# A nanobody at the acidic edge of a bacterial lipocalin

The target is a lipocalin family protein from Bacteroides cellulosilyticus. Lipocalins typically fold into a small barrel, and many of them carry greasy molecules.

Target sequence: MKTFNFKWMAGMLLVMLCMGLSSCSDDDDDVDPSSLIGTWQLNHSKGYEIYDGEREDWDENDDSMFFRFETDGTCSEWEKGYEQDKEYGKYQIKGDKLIVIDSDSERSEATIKKLTSNRLELETKESGTDEYYDYSVFIKIQ

The binder is a nanobody, a single antibody domain that reaches its target mostly through three loops, CDR1, CDR2 and CDR3. Numbering simply counts along each chain.

Starting nanobody: EVQLVESGGGLVQAGGSLRLSCVASGIWKHSNVLAWYRQPPGNERDWVATILRIRTEYADSVKGRFTVSRDNAKNTLYLQMNSLEPEDTATYYCWDHNRKIWGQGTLVTVSS

The predicted pose of the binder on its target:
Amino acid sequence: MKTFNFKWMAGMLLVMLCMGLSSCSDDDDDVDPSSLIGTWQLNHSKGYEIYDGEREDWDENDDSMFFRFETDGTCSEWEKGYEQDKEYGKYQIKGDKLIVIDSDSERSEATIKKLTSNRLELETKESGTDEYYDYSVFIKIQ
Amino acid sequence: EVQLVESGGGLVQAGGSLRLSCVASGIWKHSNVLAWYRQPPGNERDWVATILRIRTEYADSVKGRFTVSRDNAKNTLYLQMNSLEPEDTATYYCWDHNRKIWGQGTLVTVSS
Repeated sequence: MKTFNFKWMAGMLLVMLCMGLSSCSDDDDDVDPSSLIGTWQLNHSKGYEIYDGEREDWDENDDSMFFRFETDGTCSEWEKGYEQDKEYGKYQIKGDKLIVIDSDSERSEATIKKLTSNRLELETKESGTDEYYDYSVFIKIQ
Repeated sequence: EVQLVESGGGLVQAGGSLRLSCVASGIWKHSNVLAWYRQPPGNERDWVATILRIRTEYADSVKGRFTVSRDNAKNTLYLQMNSLEPEDTATYYCWDHNRKIWGQGTLVTVSS
């Protein structure tokens, strides 16, 4: 019996498609992990999905979700107002890639397009039979 | 606090159809992961269907007969149930995965 376990990082996690999406990145191009440490609130999300021949686009202000990254390599996510139900994961930065492994061992990957003391921009995309693209802006709230 | 309220359950003959609705008292965004579960009498709560944006997944037992959909403008999640069988008899629950909250349930009884 298939038990579907949707552990999505606030709906931004994707089941990794086994598509050979390579990120053989060189460690010399690493984003400084110390800049990521702290609490980030989603501010804006824009993207599209093509699934089973259908397409949907979004472009919205969205402050409904938080991520926190810790120095020990743990991270967490929660919906605004529901921090008591936060979910935990592990993260790594490899080159310009942010990799998150959730508590069910599901892997998500995003490209860090911008990281400053107060702003984080993540790009997630998957290609294949179905397509997914998201560009999200987070603001650090500490 | 956001609450979920299901409706549309009832008694229906085998082969019939029902449409369930779940209305949220809060806002659903595209990033919200929403699902239907069901609990047959005397059994555990079983997953039925999930929707994230437009991507959907279904339990094997309902695929081809049930369709999940959502209308974020109305903060409403739907389950269209066709070709109902007595084995579909259960209390159906709405689930908001981001908030980790359940609705109260709506009873569906399918008679032969």

Every structure and every outcome here is computed, not measured in a laboratory, so whether any of these designs really binds is unknown.

In the starting model, CDR2 lies at the centre. The binder's I54 nestles among the target's E49, Y51, E54, R55 and E56, while R53 hydrogen-bonds to the backbone of G11 and rests on W58 and Y132. L52 leans on W8, and R55 on Y51. In CDR1, H30 and S31 hydrogen-bond to the target's E56 and D62. In CDR3, R99 and K100 form salt bridges with E79 and E87. T50, V33 and H97 touch F6, and W47 and E57 touch F4. Two themes stand out on the target's side: many acidic residues, and a scattering of aromatic ones.

Each trial below changes one or two binder residues in the best design so far.

## Trial 1: R to N at position 53, N to D at position 98

R53, in CDR2, hydrogen-bonds to the backbone of the target's G11 and packs against W58 and Y132. N98, in CDR3, sits against E79. The first mutation swaps a long, charged side chain for a short, neutral one; the second adds a negative charge.

The pair scores far below the starting design, which remains the best design so far. The model can't place either new residue with confidence. Asparagine's shorter reach and aspartate's charge beside E79 may both hurt, but the trial can't separate them.

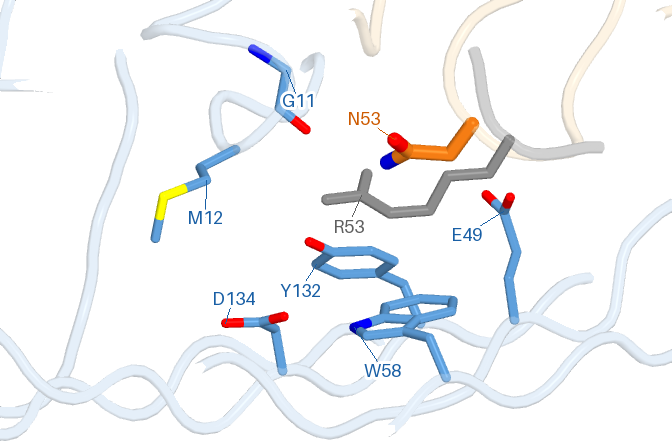
The R to N mutation at position 53, with the old side chain in gray, the new one in orange and target residues including G11, W58 and Y132 in blue, laid onto the earlier design's pose. The close-ups each come from a single predicted structure, whose polar contacts are dashed; some don't hold up in repeat predictions, and the text doesn't count them.

## Trial 2: H to S at position 30, R to T at position 53

H30, in CDR1, hydrogen-bonds to the target's E56 and packs on E56, W58 and E60. R53 has the same contacts as before. Both mutations put a small, neutral, polar side chain where a larger one stood.

This version is predicted to bind much more weakly, and the start is kept. Neither serine nor threonine settles into a reliable position. Lost size is a plausible cause, since both replacements offer less surface to W58, though the blame can't be divided.

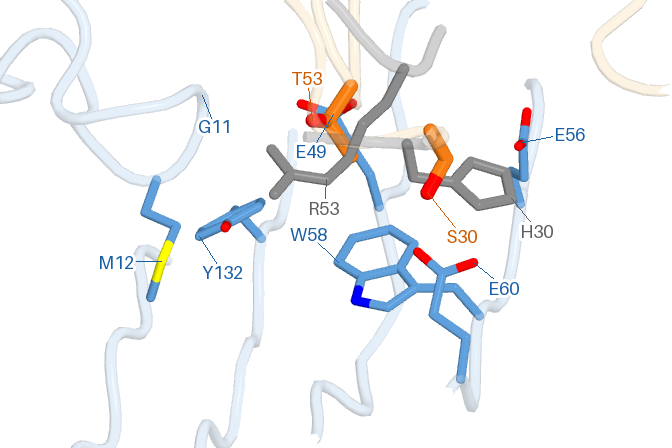
The mutations R to T at position 53 and H to S at position 30, near the target's G11, E56, W58, E60 and Y132, laid onto the earlier design's pose.

## Trial 3: L to T at position 52

L52, in CDR2, packs its greasy side chain on the target's W8. Threonine is smaller and carries a hydroxyl group.

Alone, this mutation comes out far behind in the prediction, and the starting design stays in front. The model gives no trustworthy placement for T52. A likely reason is that a smaller, more polar side chain makes a poorer partner for tryptophan.

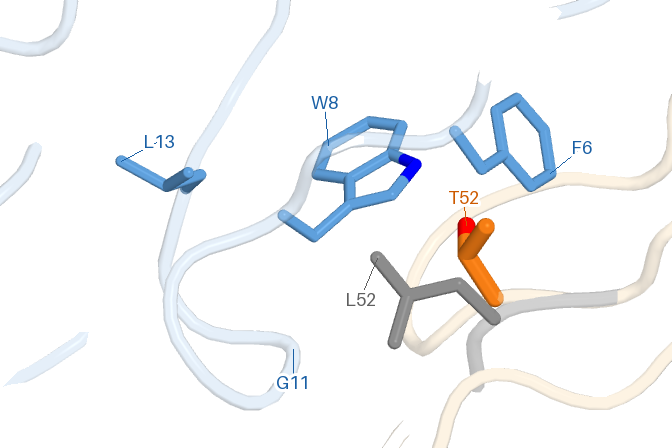
The L to T mutation at position 52, near the target's F6, W8, G11 and L13, laid onto the earlier design's pose.

## Trial 4: R to H at position 55

The binder's R55, in CDR2, packs on the target's Y51, in a neighbourhood that also holds the acidic E49, E54 and E56. Histidine keeps a ring that could meet Y51, but it is shorter and mostly uncharged at neutral pH.

The mutation is expected to hurt badly, so it is not carried forward. H55's contacts can't be read with confidence. The loss of a dependable positive charge near so many acids may be the reason.

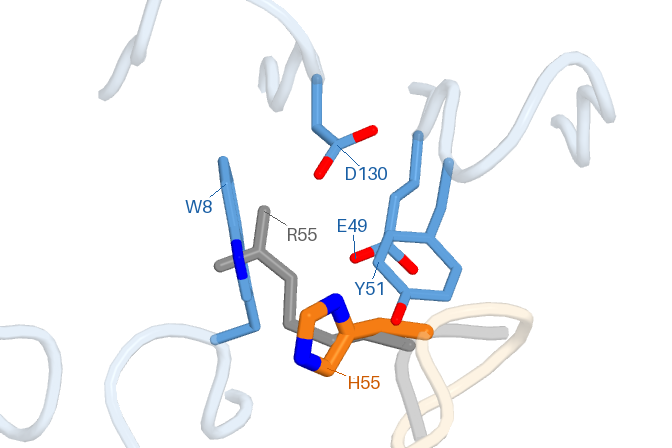
The R to H mutation at position 55, near the target's W8, E49, Y51 and D130.

## Trial 5: L to I at position 52, I to R at position 54

L52 touches the target's W8, and I54 packs among E49, Y51, E54, R55 and E56. The first mutation only reshapes a greasy side chain. The second brings a long, positive one into a largely acidic patch.

The double mutant lands far below the best design so far, still the start. Both new side chains lack a confident placement. Charge attraction might have favored R54, so the result hints that a compact, greasy fit matters more there, but L to I could share the fault.

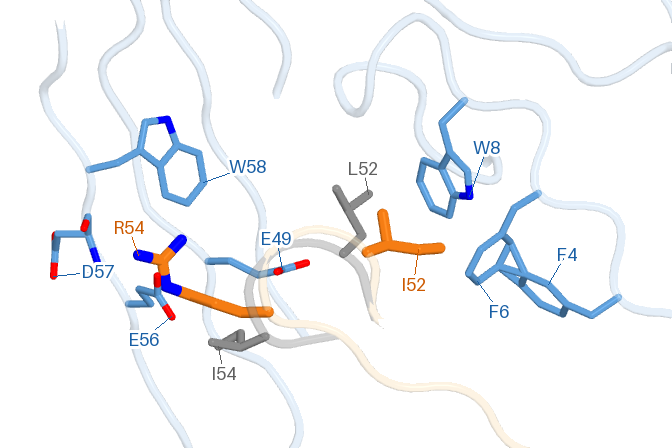
The mutations I to R at position 54 and L to I at position 52, near the target's W8, E49, E56 and W58, laid onto the earlier design's pose.

## Trial 6: S to G at position 31, R to Y at position 99

S31, in CDR1, hydrogen-bonds to the target's D62. R99, in CDR3, packs on E79 and Y82 and forms a salt bridge with E79. Glycine has no side chain, and tyrosine exchanges charge for an aromatic ring.

The prediction is much weaker binding, and the start holds its place. G31 now just grazes G11, while Y99 keeps only its packing on Y82. Elsewhere, the binder's R55 gains packing on E49 and N98 gains a hydrogen bond to E79. Those gains don't appear to make up for the lost polar contacts with D62 and E79.

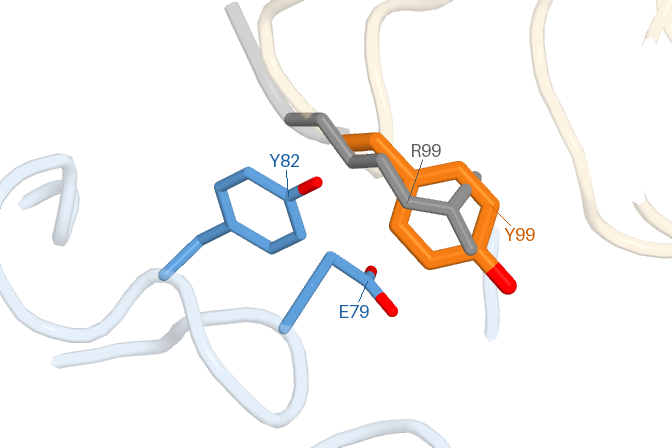
The R to Y mutation at position 99, beside the target's E79 and Y82.

## Trial 7: R to K at position 53, I to F at position 54

R53 holds the backbone of the target's G11 and packs on W58 and Y132; I54 fills its spot between Y51 and the nearby glutamates. Lysine preserves the positive charge at 53, and phenylalanine stays greasy at 54 but is bulkier.

Conservative as it looks, the pair ranks far lower than the start and is dropped. Neither residue is placed reliably. Phenylalanine may simply be too large for the space isoleucine fills, though lysine's part remains open.

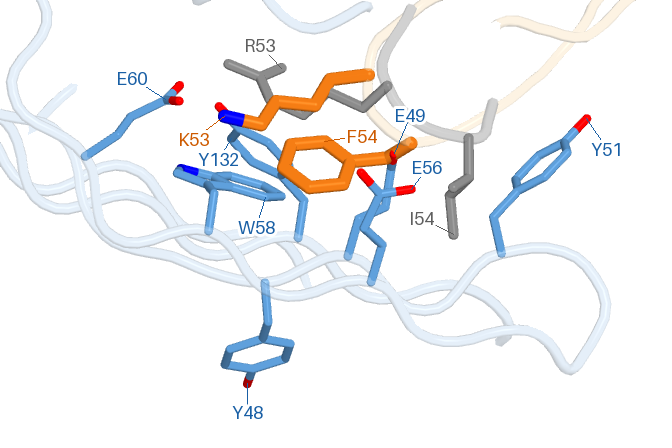
The mutations I to F at position 54 and R to K at position 53, near the target's E49, Y51, E56, W58 and Y132, laid onto the earlier design's pose.

## Trial 8: E to T at position 57, K to A at position 100

E57, at the end of CDR2, packs on the target's F4. K100, in CDR3, packs on D85 and E87 and forms a salt bridge with E87. Both mutations remove a charge, one negative and one positive.

Together they are predicted to weaken binding greatly, leaving the start as the best design so far. The model is unsure of both new positions. Alanine can't form a salt bridge with E87, which probably costs something, but the change at 57 is tangled up in the same result.

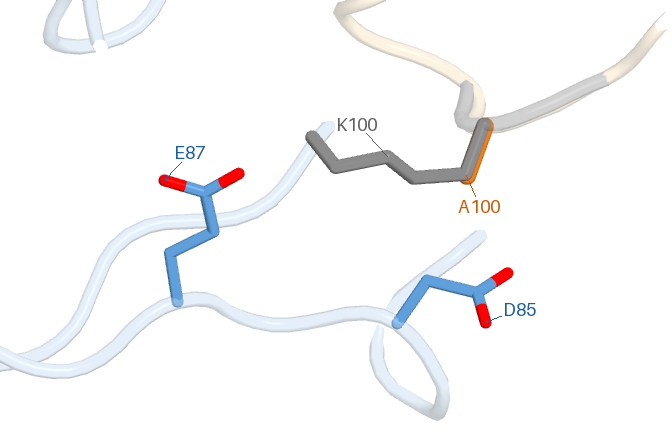
The K to A mutation at position 100, facing the target's D85 and E87, laid onto the earlier design's pose.

## Trial 9: R to Y at position 53, N to I at position 98

At 53, arginine gives way to a large aromatic residue that could still meet the target's W58 and Y132. At 98, the asparagine packed on E79 becomes a greasy isoleucine.

This design falls far behind in the prediction and goes no further. No dependable contacts emerge for Y53 or I98. Isoleucine is an awkward neighbor for a charged glutamate, and tyrosine lacks arginine's charge; either could contribute.

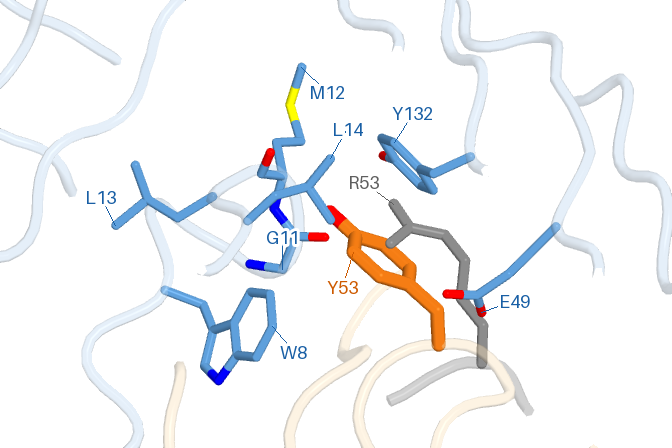
The R to Y mutation at position 53, near the target's G11, M12, E49 and Y132, laid onto the earlier design's pose.

## Trial 10: R to F at position 55

The binder's R55 packs on the target's Y51. Phenylalanine offers an aromatic face for that tyrosine but carries no charge.

By itself, the mutation scores far below the start, which is retained. F55 has no reliably modelled contacts. An aromatic ring seems unable to stand in for a positive side chain in these acidic surroundings.

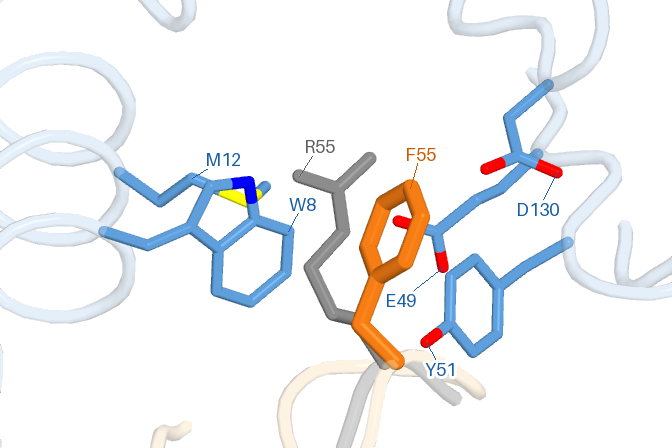
The R to F mutation at position 55, near the target's W8, M12, E49, Y51 and D130.

## Trial 11: I to L at position 54, K to R at position 100

I54 packs on the target's E49, Y51, E54, R55 and E56, and K100 pairs with E87 while touching D85. Leucine has the same atoms as isoleucine in a different branching pattern, and arginine keeps lysine's charge.

Even so, the pair is predicted to bind far more weakly, and the start carries on. L54 retains all its neighbors and adds a backbone hydrogen bond to E49. R100, however, leaves D85 and E87 for a salt bridge with E79 and packing on Y82. V2 and T56 lose backbone hydrogen bonds to Y82 and Y51, and K29 loses D62. These scattered losses may explain the drop, but not which mutation causes it.

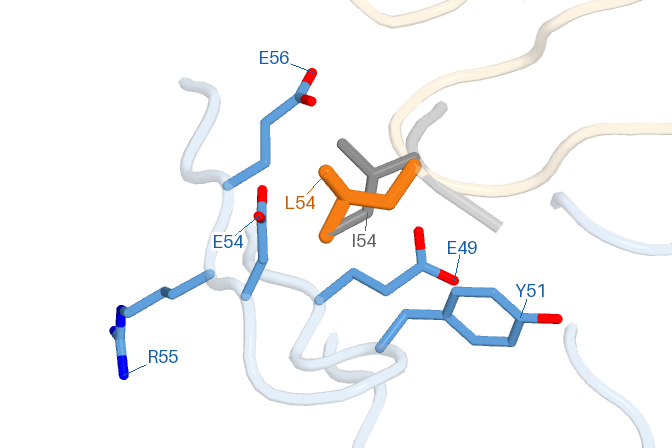
The I to L mutation at position 54, among the target's E49, Y51, E54, R55 and E56.

## Trial 12: I to P at position 54

The same I54 is now replaced alone, by proline, which is also nonpolar but smaller, with a ring that stiffens the backbone.

The outcome is much worse than the start, and the mutation is discarded. P54 can't be placed with confidence. A stiffer loop with less greasy surface is a reasonable suspect.

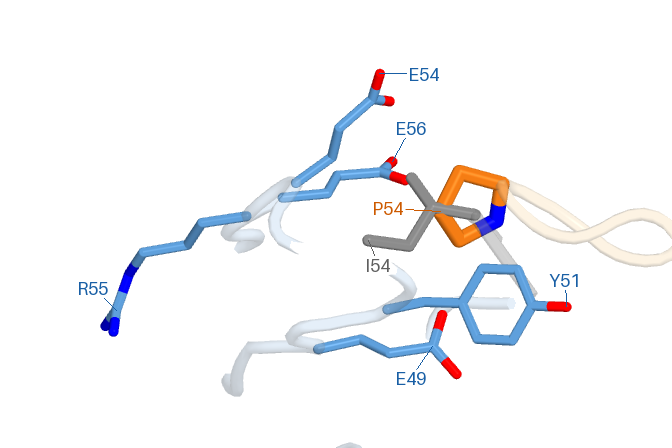
The I to P mutation at position 54, among the target's E49, Y51, E54, R55 and E56.

## Trial 13: R to L at position 55

Leucine replaces the binder's R55, which lies on the target's Y51. It could still offer greasy contact, but no charge.

The mutation is expected to hurt severely, and the starting design remains the best design so far. L55's position is uncertain in the model. Its missing positive charge is the likeliest problem beside the target's acids.

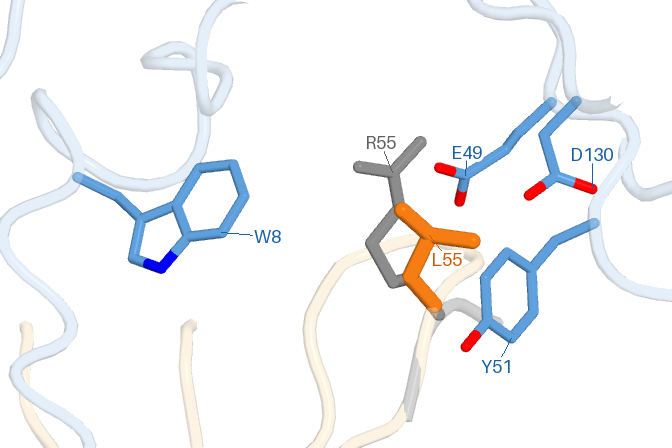
The R to L mutation at position 55, near the target's W8, E49, Y51 and D130, laid onto the earlier design's pose.

## Trial 14: K to F at position 29

K29, in CDR1, packs on the target's D62. Phenylalanine gives up a positive charge beside an acid in return for a broad aromatic surface.

This design scores above the start and becomes the best design so far. F29 packs on E60, D62 and S64. H30 gains a backbone hydrogen bond to E60, and the binder's R53 and R55 both gain packing on E49, while T56 loses its backbone hydrogen bond to Y51. The ring's larger contact surface probably outweighs the lost charge.

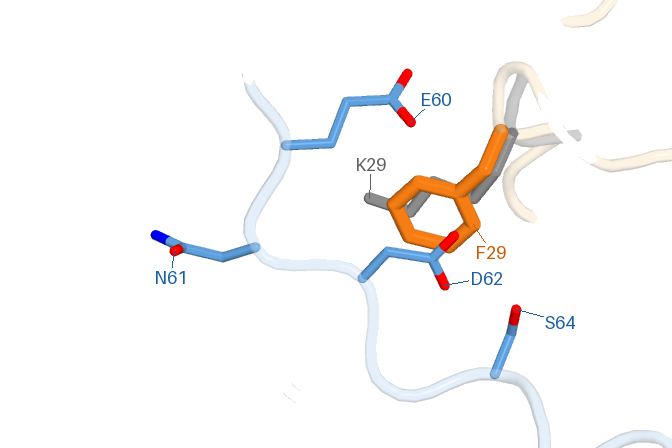
The K to F mutation at position 29, near the target's E60, N61, D62 and S64.

## Trial 15: S to R at position 31, T to S at position 56

S31 hydrogen-bonds to the target's D62. T56, in CDR2, now makes only slight contact with Y51. The first mutation adds length and positive charge; the second trims a small side chain a little further.

The pair comes out ahead in the prediction and replaces the K to F design as the best design so far. R31 forms salt bridges with D62 and E79 and packs on G11, M12 and M65. S56 has no lasting contact, T50 gains packing on F4, and F29 gives up S64. Arginine's charge between two acids is the likely source of the gain, although the trial doesn't isolate it.

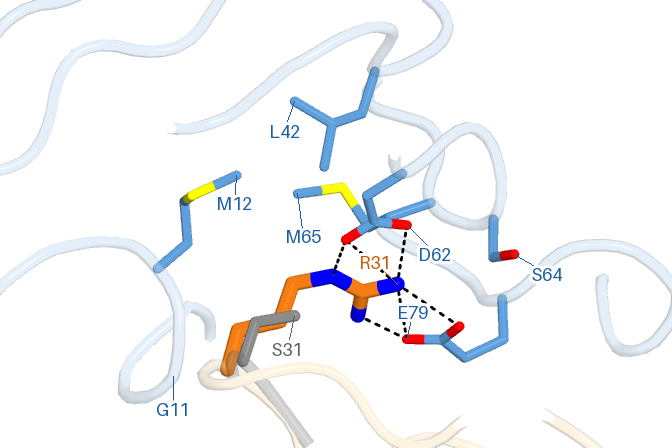
The S to R mutation at position 31, near the target's G11, M12, D62, M65 and E79.

## Trial 16: T to R at position 50

T50, at the start of CDR2, packs on the target's F4 and F6. Arginine is much larger and charged.

The result is far below the best design so far, so T50 stays. R50 still touches both phenylalanines, and R99 gains a salt bridge with E79. But F29 trades E60 for S64, and H30 loses its hydrogen bond to W58 and its backbone hydrogen bond to E60. Bulk at position 50 may disturb CDR1's grip.

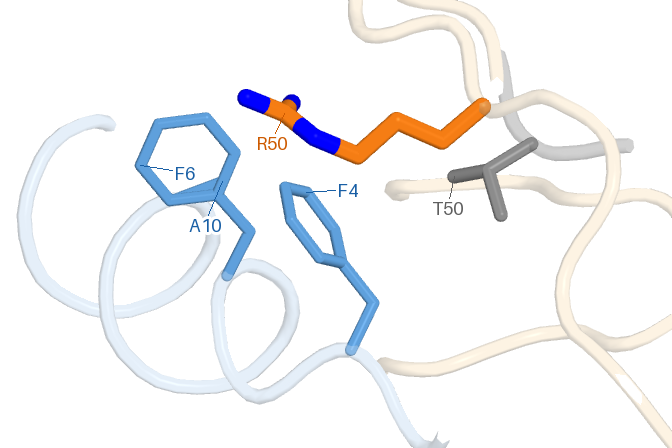
The T to R mutation at position 50, near the target's F4, F6 and A10.

## Trial 17: K to R at position 100

K100 packs on the target's D85 and E87, with a salt bridge to E87. This time arginine arrives there alone.

The score is essentially unchanged, and the lysine version is kept. R100 reproduces every one of those contacts. Two positive side chains appear interchangeable here.

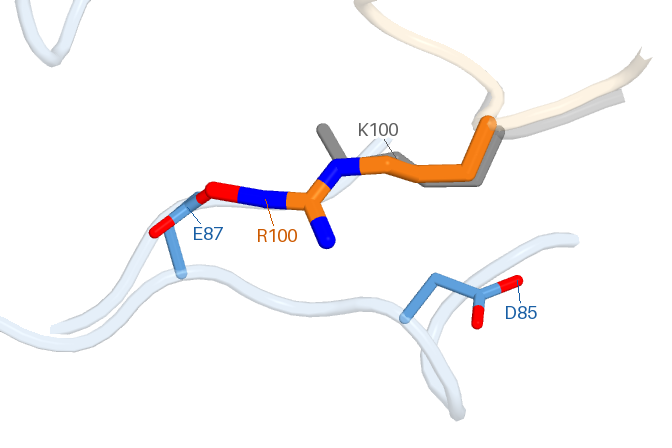
The K to R mutation at position 100, facing the target's D85 and E87.

## Trial 18: R to V at position 55, E to V at position 57

In the best design so far, the binder's R55 forms a salt bridge with the target's E49 and packs on Y51, while E57 packs on F4. Both become valine, small and greasy.

The double mutant is predicted to bind far more weakly and is not adopted. The whole pose shifts. V55 packs on E54 and E56, with a backbone hydrogen bond to E56, and V57 touches F4, Y51 and E54. F29 loses E60 and D62. Losing the salt bridge with E49 probably matters, though the effect of E57 can't be split off.

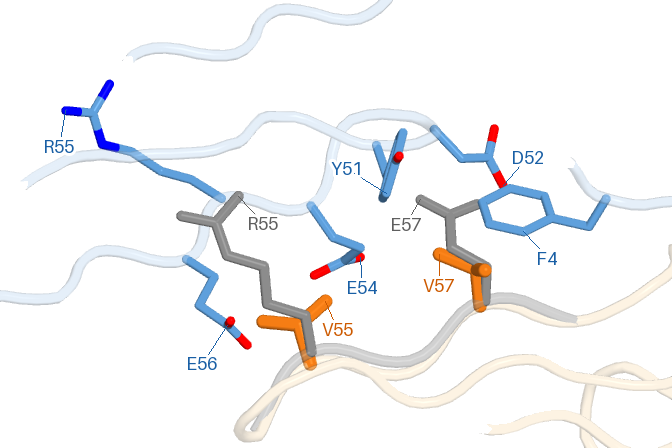
The mutations R to V at position 55 and E to V at position 57, near the target's F4, Y51, E54, R55 and E56, with the old binder laid onto the new pose.

## The final design

The best design overall is the one from trial 15, with F29, R31 and S56. It scores far above the start, and its predicted interface is confident.

Final nanobody: EVQLVESGGGLVQAGGSLRLSCVASGIWFHRNVLAWYRQPPGNERDWVATILRIRSEYADSVKGRFTVSRDNAKNTLYLQMNSLEPEDTATYYCWDHNRKIWGQGTLVTVSS

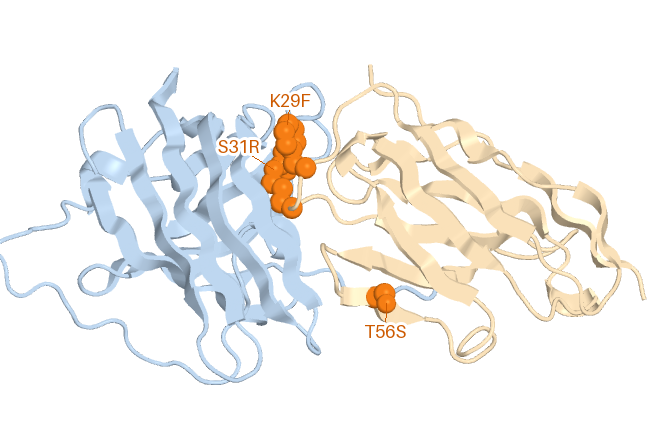
The whole final complex, with the target in pale blue, the binder in pale orange and the side chains that differ from the start as orange spheres.

## What this target wants from a binder

The predictions favor positive side chains set against the target's acids. The clearest case is position 55: H, F and L each fail alone, and V fails in a pair, so arginine looks hard to replace beside E49 and Y51. Position 100 accepts lysine or arginine opposite D85 and E87; alanine was tried only alongside another change. At 31, arginine reaches both D62 and E79 and is probably valuable, though it arrived together with S56.

Position 53 also seems to need arginine, which holds G11's backbone, packs on W58 and Y132, and reaches E49 in the final model. N, T, K and Y all fared badly there, but always with a partner mutation.

Charge isn't the whole story. Position 29 favors a broad aromatic ring over lysine, even next to D62. Position 54 favors isoleucine: proline fails alone, and R, F and L fail in pairs. The fit there looks exacting, since leucine kept the same neighbors. Position 52 favors leucine over threonine, with isoleucine untested alone. Position 50 favors a small residue against F4 and F6, and arginine is best avoided.

Other lessons are softer. Keeping H30, N98, R99 and E57 is sensible, but their replacements were only ever tested in pairs. In short, the predictions favor arginine or lysine facing the acids, snug greasy contacts at 52 and 54, an aromatic at 29, and caution about bulk at 50.